User: The target is a DUF4219 domain-containing protein from Pentapetalae, and the binder is a small three-helix-bundle-sized minibinder.
Target sequence: MEHGHSLVIPPHFDGNNYAYWKVRMKAFLKSIDERVWNSVEYGWEKPTTPVSEWQTSQKEAAAFNSKAMNAIFNAVSMEEFKRISNVEVAHTAWNILQTVHEGTKAVKINKLQQLITKFESIKMSDDESFDEFYAKLNDIVNSAYNLGEIYDQPKIVRKILRSLTEDFRPKVIVITESKDVDSIPVDELVGSL
Starting binder: MTERERVKAELHKIYEKYGDRFSPFERNFYELIEYDDEGEILFDDQDLQMALNLQKRFKKMIE

Predicted complex (target, then binder):
Amino acid sequence: MEHGHSLVIPPHFDGNNYAYWKVRMKAFLKSIDERVWNSVEYGWEKPTTPVSEWQTSQKEAAAFNSKAMNAIFNAVSMEEFKRISNVEVAHTAWNILQTVHEGTKAVKINKLQQLITKFESIKMSDDESFDEFYAKLNDIVNSAYNLGEIYDQPKIVRKILRSLTEDFRPKVIVITESKDVDSIPVDELVGSL
Amino acid sequence: MTERERVKAELHKIYEKYGDRFSPFERNFYELIEYDDEGEILFDDQDLQMALNLQKRFKKMIE
């Protein structure tokens, strides 16, 4: 680890790729000191007495927690920082990020069910462009992908074709007459519209 | 005055002006610095860097 003007910068977390970031961040915390990582994994119990009365071992434990908290705060984007900004125990901050980004099994299942419902119900409104509609649909598909659900290309294509406004009917007819709907790549369909 | 002593003094000034805006983490770290009289616990190179980083967070508000 370099000493001097160079800061050791923790792996950045912007809310994406949590599983990858978690592994890298664990390694970073261990590289500072194994006891820093231990404060994250096992937690730190803040003494109820004033700091002026703490024994050396209690101050050391608090210092390892402080190093862990500092590293976590410097790793995360502003949005993630807001979730943990009032936390003083590194174990708690770590668990908040884990819960939000891994979720419990029940929360993950419920969130996926909400996305499935949105996918089936979304339709292009009369006052939006296709690009605006497709952006919304793509956000739903990507959110489901992040939870482990993959919508195959034919399913996405069929959803698009049945969700367009009446203004697109001539294009839909041309596309469906010239091509097999089950074999059209989504990117090709989008480019035609 | 040692670099450690200068950093503690500057952090104390920040705490006096902006202590109500310290997070629970920042308050805990500041208190550890204040009660680590000899720098035996917190004033290795990593702790000095943590103190400097805290100063940076409030630098704009001081200026």
């Amino acid at each position: 680890m370099e000493h001097g003007h160079s800061l050791v910068i923790p792996p950045h977390f912007d809310g994406n790729n949590y599983a990858y970031w978690k592994v890298r961040m664990k390694a970073f915390l261990k590289s500072i000191d194994e006891r820093v990582w231990n404060s994250v994994e096992y937690g730190w119990e803040k003494p109820t007495t004033p700091v002026s009365e703490w024994q050396t071992s209690q101050k050391e434990a608090a210092a390892f927690n402080s190093k862990a908290m500092n590293a976590i705060f410097n790793a995360v984007s502003m949005e993630e920082f807001k979730r943990i900004s009032n936390v003083e125990v590194a174990h708690t901050a770590w668990n908040i990020l884990q819960t939000v980004h891994e979720g419990t099994k029940a929360v993950k299942i419920n969130k996926l069910q909400q996305l499935i419902t949105k996918f089936e119900s979304i339709k292009m409104s009369d006052d939006e462009s296709f690009d605006e509609f497709y952006a919304k649909l793509n956000d739903i598909v990507n959110s489901a992908y992040n939870l482990g659900e993959i919508y195959d290309q034919p399913k996405i294509v069929r959803k698009i074709l049945r969700s367009l406004t009446e203004d697109f009917r001539p294009k839909v007819i041309v596309i469906t007459e010239s091509k097999d709907v089950d074999s059209i790549p989504v990117d090709e369909l989008v480019g035609s519209l | 005055m040692t670099e450690r002593e200068r950093v503690k003094a500057e952090l104390h000034k920040i705490y006096e002006k902006y202590g109500d805006r310290f997070s629970p983490f920042e308050r805990n770290f500041y208190e550890l610095i204040e009660y680590d009289d000899e720098g035996e616990i917190l004033f290795d190179d990593q702790d000095l860097q943590m103190a400097l980083n805290l100063q940076k967070r409030f630098k704009k508000m001081i200026e």
The structures and the verdicts on binding discussed here are all computed; none has been measured. Take S23D/Y35F/D44A/Q46E first, with Ser23 and Asp44 in loops, Tyr35 in helix 2 and Gln46 in helix 4. Does this variant still hold onto the target as well as before?

Expert: No, it is predicted to hold on less well, so the starting design stays the best so far. In that design, Tyr35 rests against the target's Val51 and Ser52 and its backbone hydrogen-bonds to Lys59. Asp44 forms a salt bridge with the target's Lys67, while Ser23 and Gln46 make only marginal contacts. The variant's predicted pose is too uncertain to read new contacts from. Losing the negative charge opposite Lys67 may contribute, but four substitutions came together and none can be singled out.

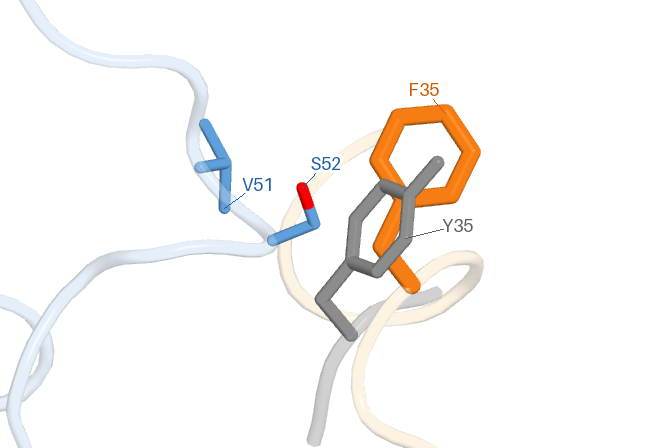
Y35F, with the variant laid onto the earlier design's pose: old side chain gray, new one orange, target residues Val51 and Ser52 blue. These views use one predicted model apiece and draw its polar contacts as dashes; only those that persist from model to model count as bonds in the text.

User: Asp47, in helix 4, also forms a salt bridge with Lys67. Is D47S a neutral change as far as binding goes?

Expert: No, it's predicted to be beneficial, and Ser47 is carried forward. The salt bridge goes, and the serine only grazes Lys67. One possible reason is that Asp44 still supplies a negative charge for that lysine, so a second acid is not essential.

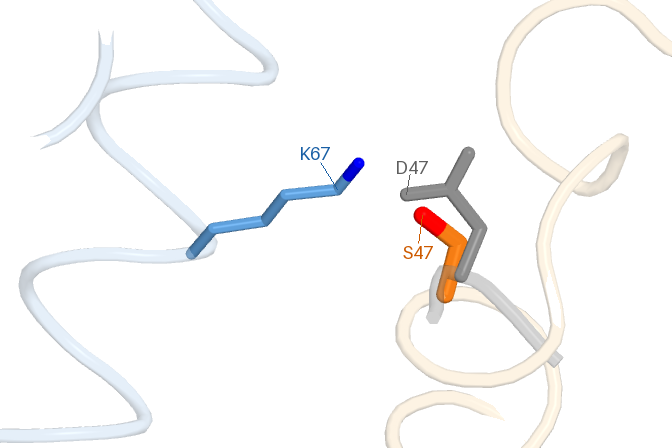
D47S beside the target's Lys67.

User: Then back to Asp44, in the loop before helix 4. Tell me what D44T does to affinity for the target.

Expert: It lowers it, by a large margin in the predictions, so Asp44 stays. Asp44 pairs with Lys67 through a salt bridge. Threonine has no charge to offer in its place, which may be why the variant does so poorly. Its pose isn't predicted with confidence, so there are no new contacts to compare.

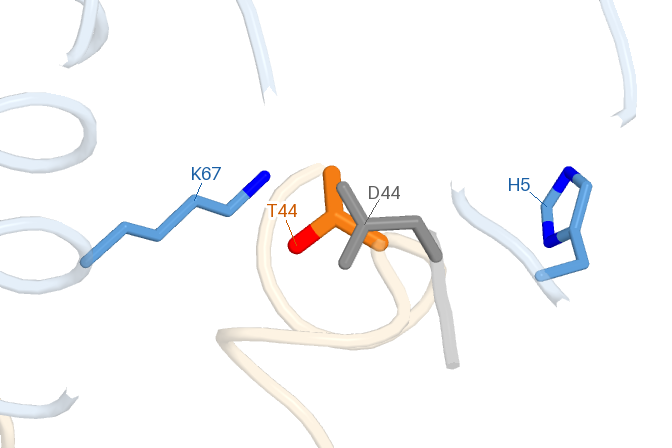
D44T, with the variant laid onto the earlier design's pose, near the target's His5 and Lys67.

User: Serine is smaller than threonine and still polar. Would D44S strengthen how the binder grips the target?

Expert: No, the grip is predicted to be much weaker, and the best design so far is unchanged. Serine is also neutral, so the salt bridge with Lys67 can't form. Being smaller doesn't rescue the variant, which fits the idea that charge matters here. Again the modelled pose is unreliable.

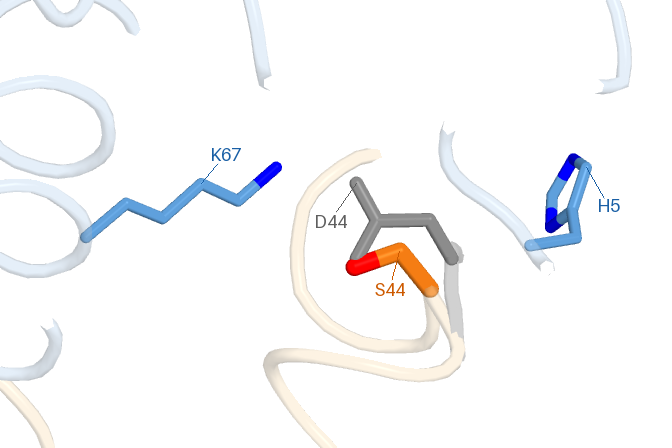
D44S, with the variant laid onto the earlier design's pose, near the target's His5 and Lys67.

User: Glutamine is longer and can hydrogen-bond. Tell me whether D44Q leaves the binder binding the target better or worse than the best design so far.

Expert: Much worse, by prediction, so Asp44 is kept. Glutamine adds reach and polarity but no charge. Threonine, serine and glutamine differ in size, yet all three lack the acid that pairs with Lys67, and that shared loss is the likeliest explanation. No dependable pose emerges for this variant either.

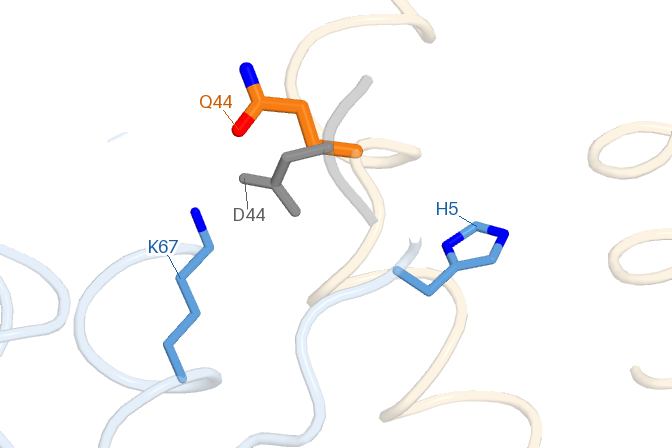
D44Q near the target's His5 and Lys67.

User: Now Phe29, in helix 2, which only brushes the target's Ser66. Does F29Y make this binder a better binder?

Expert: No, it makes a far worse one in the predictions, and Phe29 remains. Such a slight contact with Ser66 doesn't explain so large a drop, and the variant has no trustworthy pose to examine. The substitution adds just a hydroxyl group, so this position may tolerate extra polarity poorly.

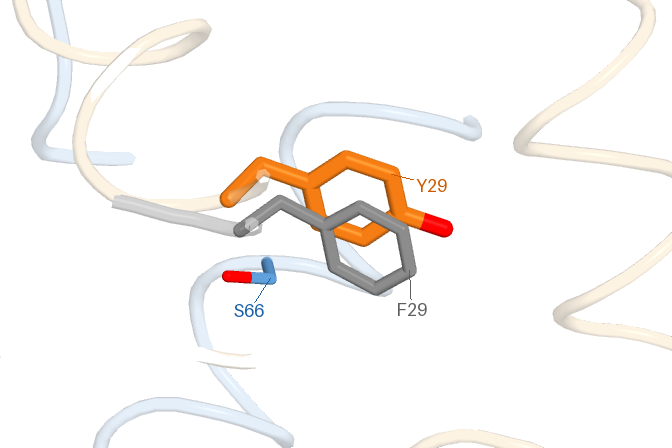
F29Y beside the target's Ser66.

User: Ile41, in helix 3, rests on the target's Lys59. Does the I41H variant still hold onto the target as well as before?

Expert: Yes, about as well, according to the predictions; with no gain, Ile41 stays. His41 makes no lasting contact with the target. Nearby, Leu42 of the binder now packs against Lys59, while the binder's Leu32 loses its contact with Trp54. The new Leu42 contact may offset some of what is lost.

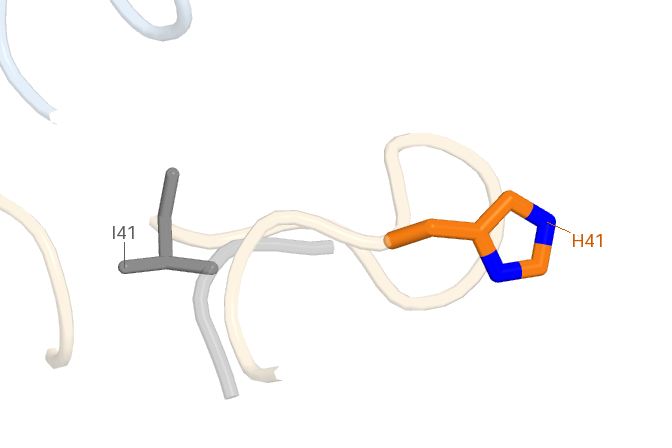
I41H, with the old binder laid onto the new pose; no target residue is close enough to be drawn.

User: Return to position 29, this time with a nonpolar replacement. Is F29L a neutral change as far as binding goes?

Expert: No, it's predicted to be beneficial, and Leu29 joins Ser47 in the best design so far. The contacts don't explain the gain: Phe29 barely reached Ser66, and Leu29 has no steady contact at all. Together with the tyrosine result, this suggests that the position favors a nonpolar side chain and accepts a smaller one.

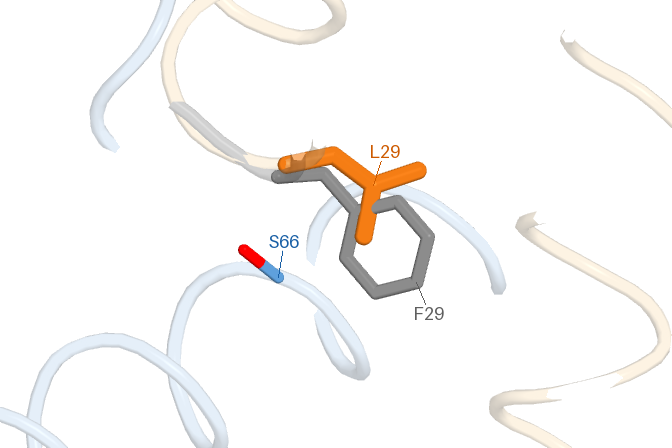
F29L beside the target's Ser66.

User: Next is a group: F25Y/E31G in helix 2, L42I in helix 3 and M50F in helix 4. Tell me what it does to affinity for the target.

Expert: It is predicted to lower it greatly, so none of the four is kept. Before the change, Phe25 packs against the target's Ser66, Met69, Asn70 and Phe73; Glu31 against Val51; Leu42 against Ala63; and Met50 against Ser66, Lys67 and Asn70. The variant's pose is not predicted reliably. Disturbing four contact points at once may be costly, but the result doesn't show which substitution matters.

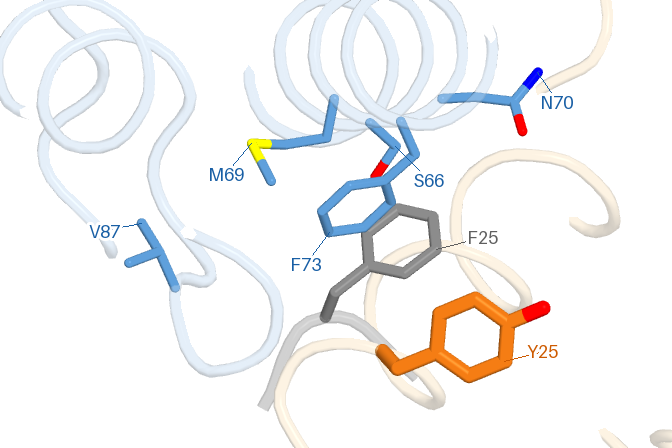
F25Y near the target's Ser66, Met69, Asn70, Phe73 and Val87.

User: Gln46, in helix 4, lies against Lys67. Would Q46F strengthen how the binder grips the target?

Expert: No, it is predicted to weaken the grip, and Gln46 stays. Phe46 keeps the contact with Lys67 and adds one with the target's Ile32, so the contacts don't explain the loss. Perhaps a bulky, nonpolar ring is simply less suitable here than a polar side chain, even though it touches more.

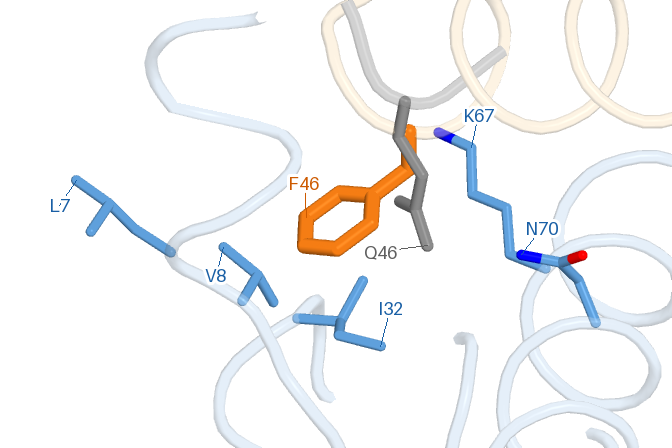
Q46F near the target's Leu7, Val8, Ile32, Lys67 and Asn70.

User: Phe58 is further along helix 4 and has no steady contact with the target. Tell me whether F58M leaves the binder binding the target better or worse than the best design so far.

Expert: Worse, by prediction, so Phe58 is retained. Met58 does gain a contact with the target's Phe81, but the whole pose shifts. Leu42 picks up Glu60 and a backbone hydrogen bond to Lys67, and Phe43 reaches Ala63. In exchange, Leu32 loses Lys59, Ile41 loses Glu60, and Tyr35 loses its backbone hydrogen bond to Lys59. Those losses may outweigh the gains, though the contacts alone can't settle it.

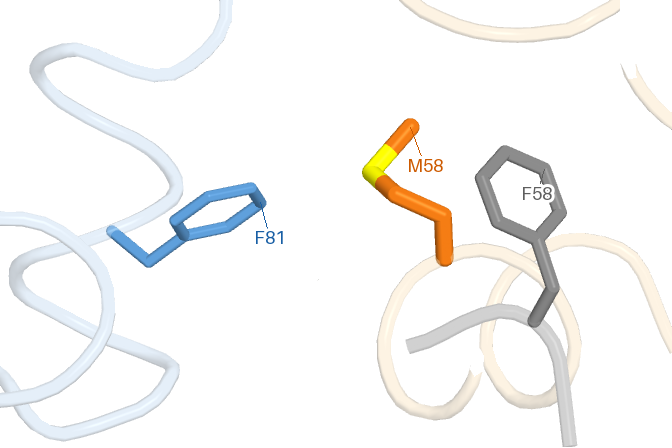
F58M, with the old binder laid onto the new pose, beside the target's Phe81.

User: Another group: F25H/Y35S/I41A/M50W. Does it make this binder a better binder?

Expert: No, a worse one in the predictions, and all four are dropped. His25 still packs against Ser66, Met69 and Phe73, and it hydrogen-bonds to Asn70. Ser35 keeps the backbone hydrogen bond to Lys59 but loses Val51 and Ser52. Ala41 no longer touches Lys59 or Glu60, and Trp50 keeps only Asn70. Leu42 gains Lys59 and Glu60, while Gln46 loses Lys67. The smaller side chains at 35 and 41 may leave too little surface contact, but the group can't be untangled.

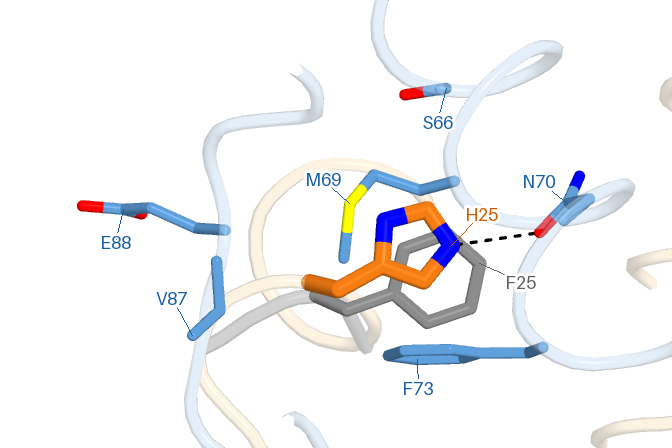
F25H near the target's Ser66, Met69, Asn70, Phe73, Val87 and Glu88.

User: What about N28H/L32G/I41G/D45E, which spans helices 2, 3 and 4? Does this variant still hold onto the target as well as before?

Expert: No, it is predicted to hold on far less well, so the best design so far stands. Asn28 had hydrogen bonds to the target's Lys46 and Glu88, Leu32 packed against Lys59, Ala62 and Ala63, and Ile41 against Lys59 and Glu60. Asp45 had no steady contact. Glycine has no side chain to replace the leucine or isoleucine, a plausible part of the loss. The pose is uncertain, and the four effects can't be separated.

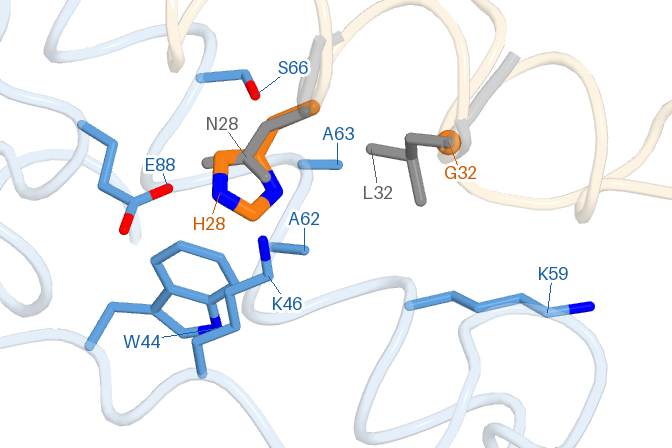
N28H and L32G, with the variant laid onto the earlier design's pose, near the target's Trp44, Lys46, Lys59, Ala62, Ala63, Ser66 and Glu88.

User: Leu32 on its own, then. Is L32Q a neutral change as far as binding goes?

Expert: No, it's predicted to be detrimental, and Leu32 stays. Gln32 still packs against Ala62, and its side chain hydrogen-bonds to Ser66 and to the backbone of Ala63. But the packing on Lys59 and Ala63 goes, and so do both of Asn28's hydrogen bonds, to Lys46 and Glu88. The new polar contacts apparently don't make up for the lost nonpolar surface and the disruption next door.

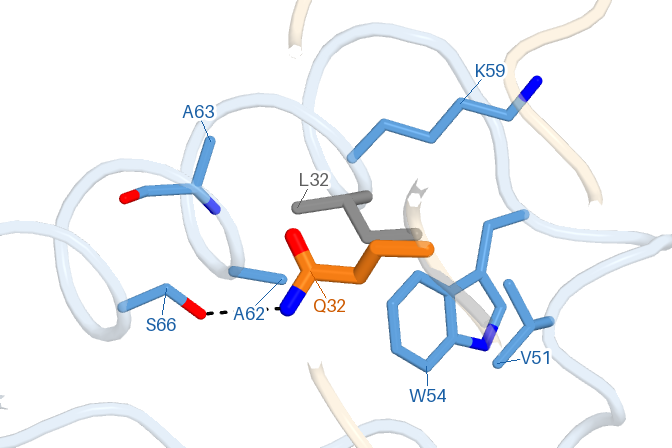
L32Q near the target's Val51, Trp54, Lys59, Ala62, Ala63 and Ser66.

User: Now P24K/Y35A/D44T/Q46R. Tell me what it does to affinity for the target.

Expert: It is predicted to lower it sharply, so nothing is carried forward. Pro24 had packed against the target's Asn86 and Glu88, Tyr35 against Val51 and Ser52 with its backbone bonded to Lys59, and Gln46 against Lys67, which also paired with Asp44. The variant yields no reliable pose. D44T alone was already predicted to be very damaging, so losing that charge may account for much of this; the other three remain unresolved.

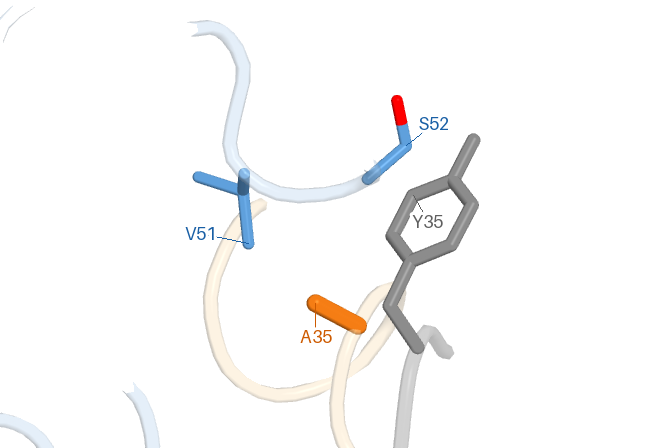
Y35A near the target's Val51 and Ser52.

User: Consider F25H/G39I/M50R/L54T, touching helices 2, 3 and 4. Would it strengthen how the binder grips the target?

Expert: Yes, it is predicted to strengthen binding, and all four are carried forward. His25 keeps Ser66, Met69 and Phe73, reaches Glu88, and hydrogen-bonds to Asn70. Arg50 trades Met50's contacts for Leu7, Phe28, Ala71 and Asn74; its side chain hydrogen-bonds to the backbone of Val8, and its own backbone to Asn74. Thr54, where leucine had no steady contact, hydrogen-bonds to Asn70 and Asn74 and packs against Phe73. Ile39 makes no steady contact.

The pose also shifts: Leu42 and Phe43 gain contacts, while Tyr35's bond to Lys59, Ile41's contact with Glu60 and Asp44's salt bridge are lost. The added polar contacts may outweigh those losses, but no single substitution earns the credit.

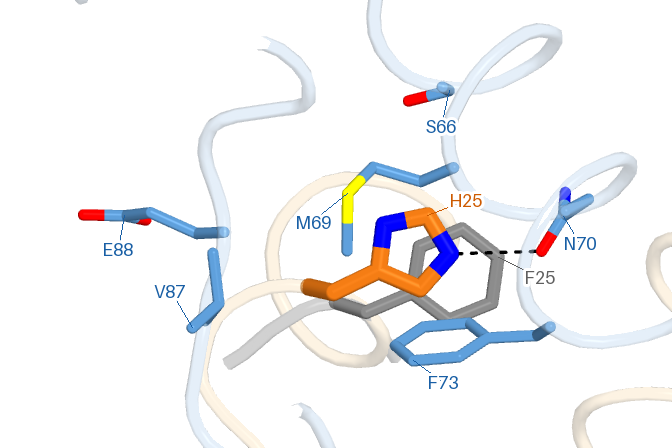
F25H near the target's Ser66, Met69, Asn70, Phe73, Val87 and Glu88.

User: Phe58 now packs against the target's Phe73, Phe81 and Ser85. Tell me whether F58M leaves the binder binding the target better or worse than the best design so far.

Expert: Better, by prediction, so Met58 is carried forward. The same substitution was predicted to hurt in the earlier background, so its value depends on its surroundings. Met58 itself keeps only Phe81. Elsewhere, Ser23's side chain hydrogen-bonds to the backbone of Ser85, Leu32 reaches Val51 and Ile39 reaches Lys59. Pro24 loses Glu88, Asn28 loses Lys46 and Glu31 loses Val51. The slimmer methionine may let neighboring residues settle closer to the target.

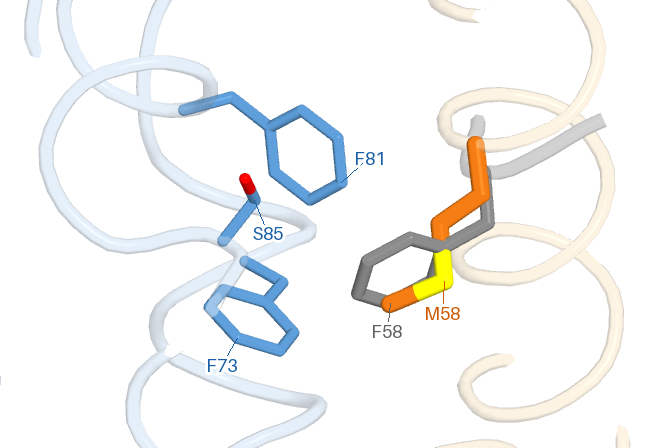
F58M near the target's Phe73, Phe81 and Ser85.

User: Glu31, in helix 2, no longer has a steady contact. Does E31D make this binder a better binder?

Expert: No, it's predicted to be about the same, and Glu31 stays. Asp31 has no steady contact either and keeps the same charge, which fits a small effect. Ser23's hydrogen bond to Ser85 and Leu32's contact with Trp54 do disappear, yet the predicted binding hardly moves.

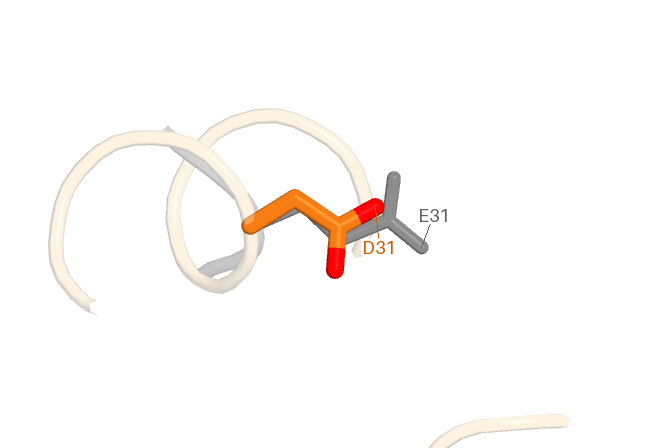
E31D; no target residue is close enough to be drawn.

User: Which design comes out on top, and what does this target want from a binder?

Expert: The best overall is the design carrying F25H, F29L, G39I, D47S, M50R, L54T and F58M. It is predicted to bind far better than the start, with a confident modelled pose.
Final design: MTERERVKAELHKIYEKYGDRFSPHERNLYELIEYDDEIEILFDDQSLQRALNTQKRMKKMIE

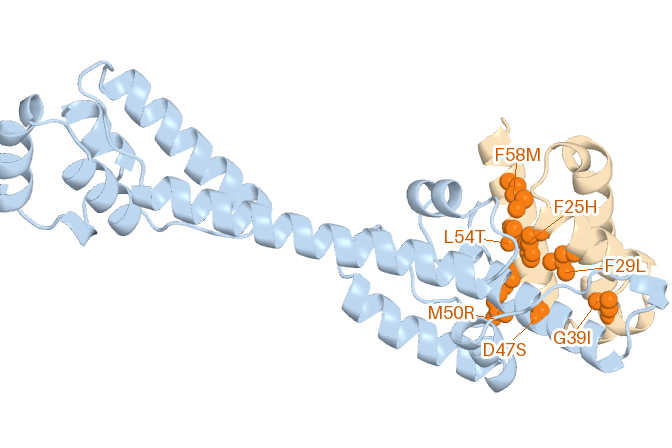
The whole final complex, with the target pale blue, the binder pale orange, and the side chains that differ from the start as orange spheres.

User: And the lessons, position by position?

Expert: The predictions favor a nonpolar core with polar contacts around it. Position 32 wants leucine, which rests on Val51 and Trp54 in the final pose; glutamine alone was predicted to be worse. Leu42 and Phe43 cover Ala63, and Met58 and Met61 meet Phe81. Position 29 favors a lean nonpolar side chain: leucine over phenylalanine, with tyrosine to be avoided.

Helix 4 also needs side chains that can hydrogen-bond. Arg50, Asn53, Thr54 and Arg57 serve the stretch from Asn70 to Val76, and His25 joins them at Asn70. Arg50, Thr54 and His25 arrived together, so their separate worth is unknown, and His25 also appeared in a losing group.

The target's lysines call for well-placed acids. Asp36 and Glu38 pair with Lys59 in the final pose, though neither was varied. In the earlier pose, replacing Asp44 with any of three neutral polar residues was predicted to be very harmful. The final pose no longer shows its salt bridge with Lys67, so whether Asp44 is still needed there is untested. More acid isn't automatically better, since serine was favored over aspartate at 47.

Avoid a bulky aromatic at 46, where phenylalanine was predicted to hurt despite touching more. Positions 31 and 41 tolerated their single substitutions, E31D and I41H. Finally, retest a substitution when its surroundings change: F58M went from harmful to helpful in the predictions.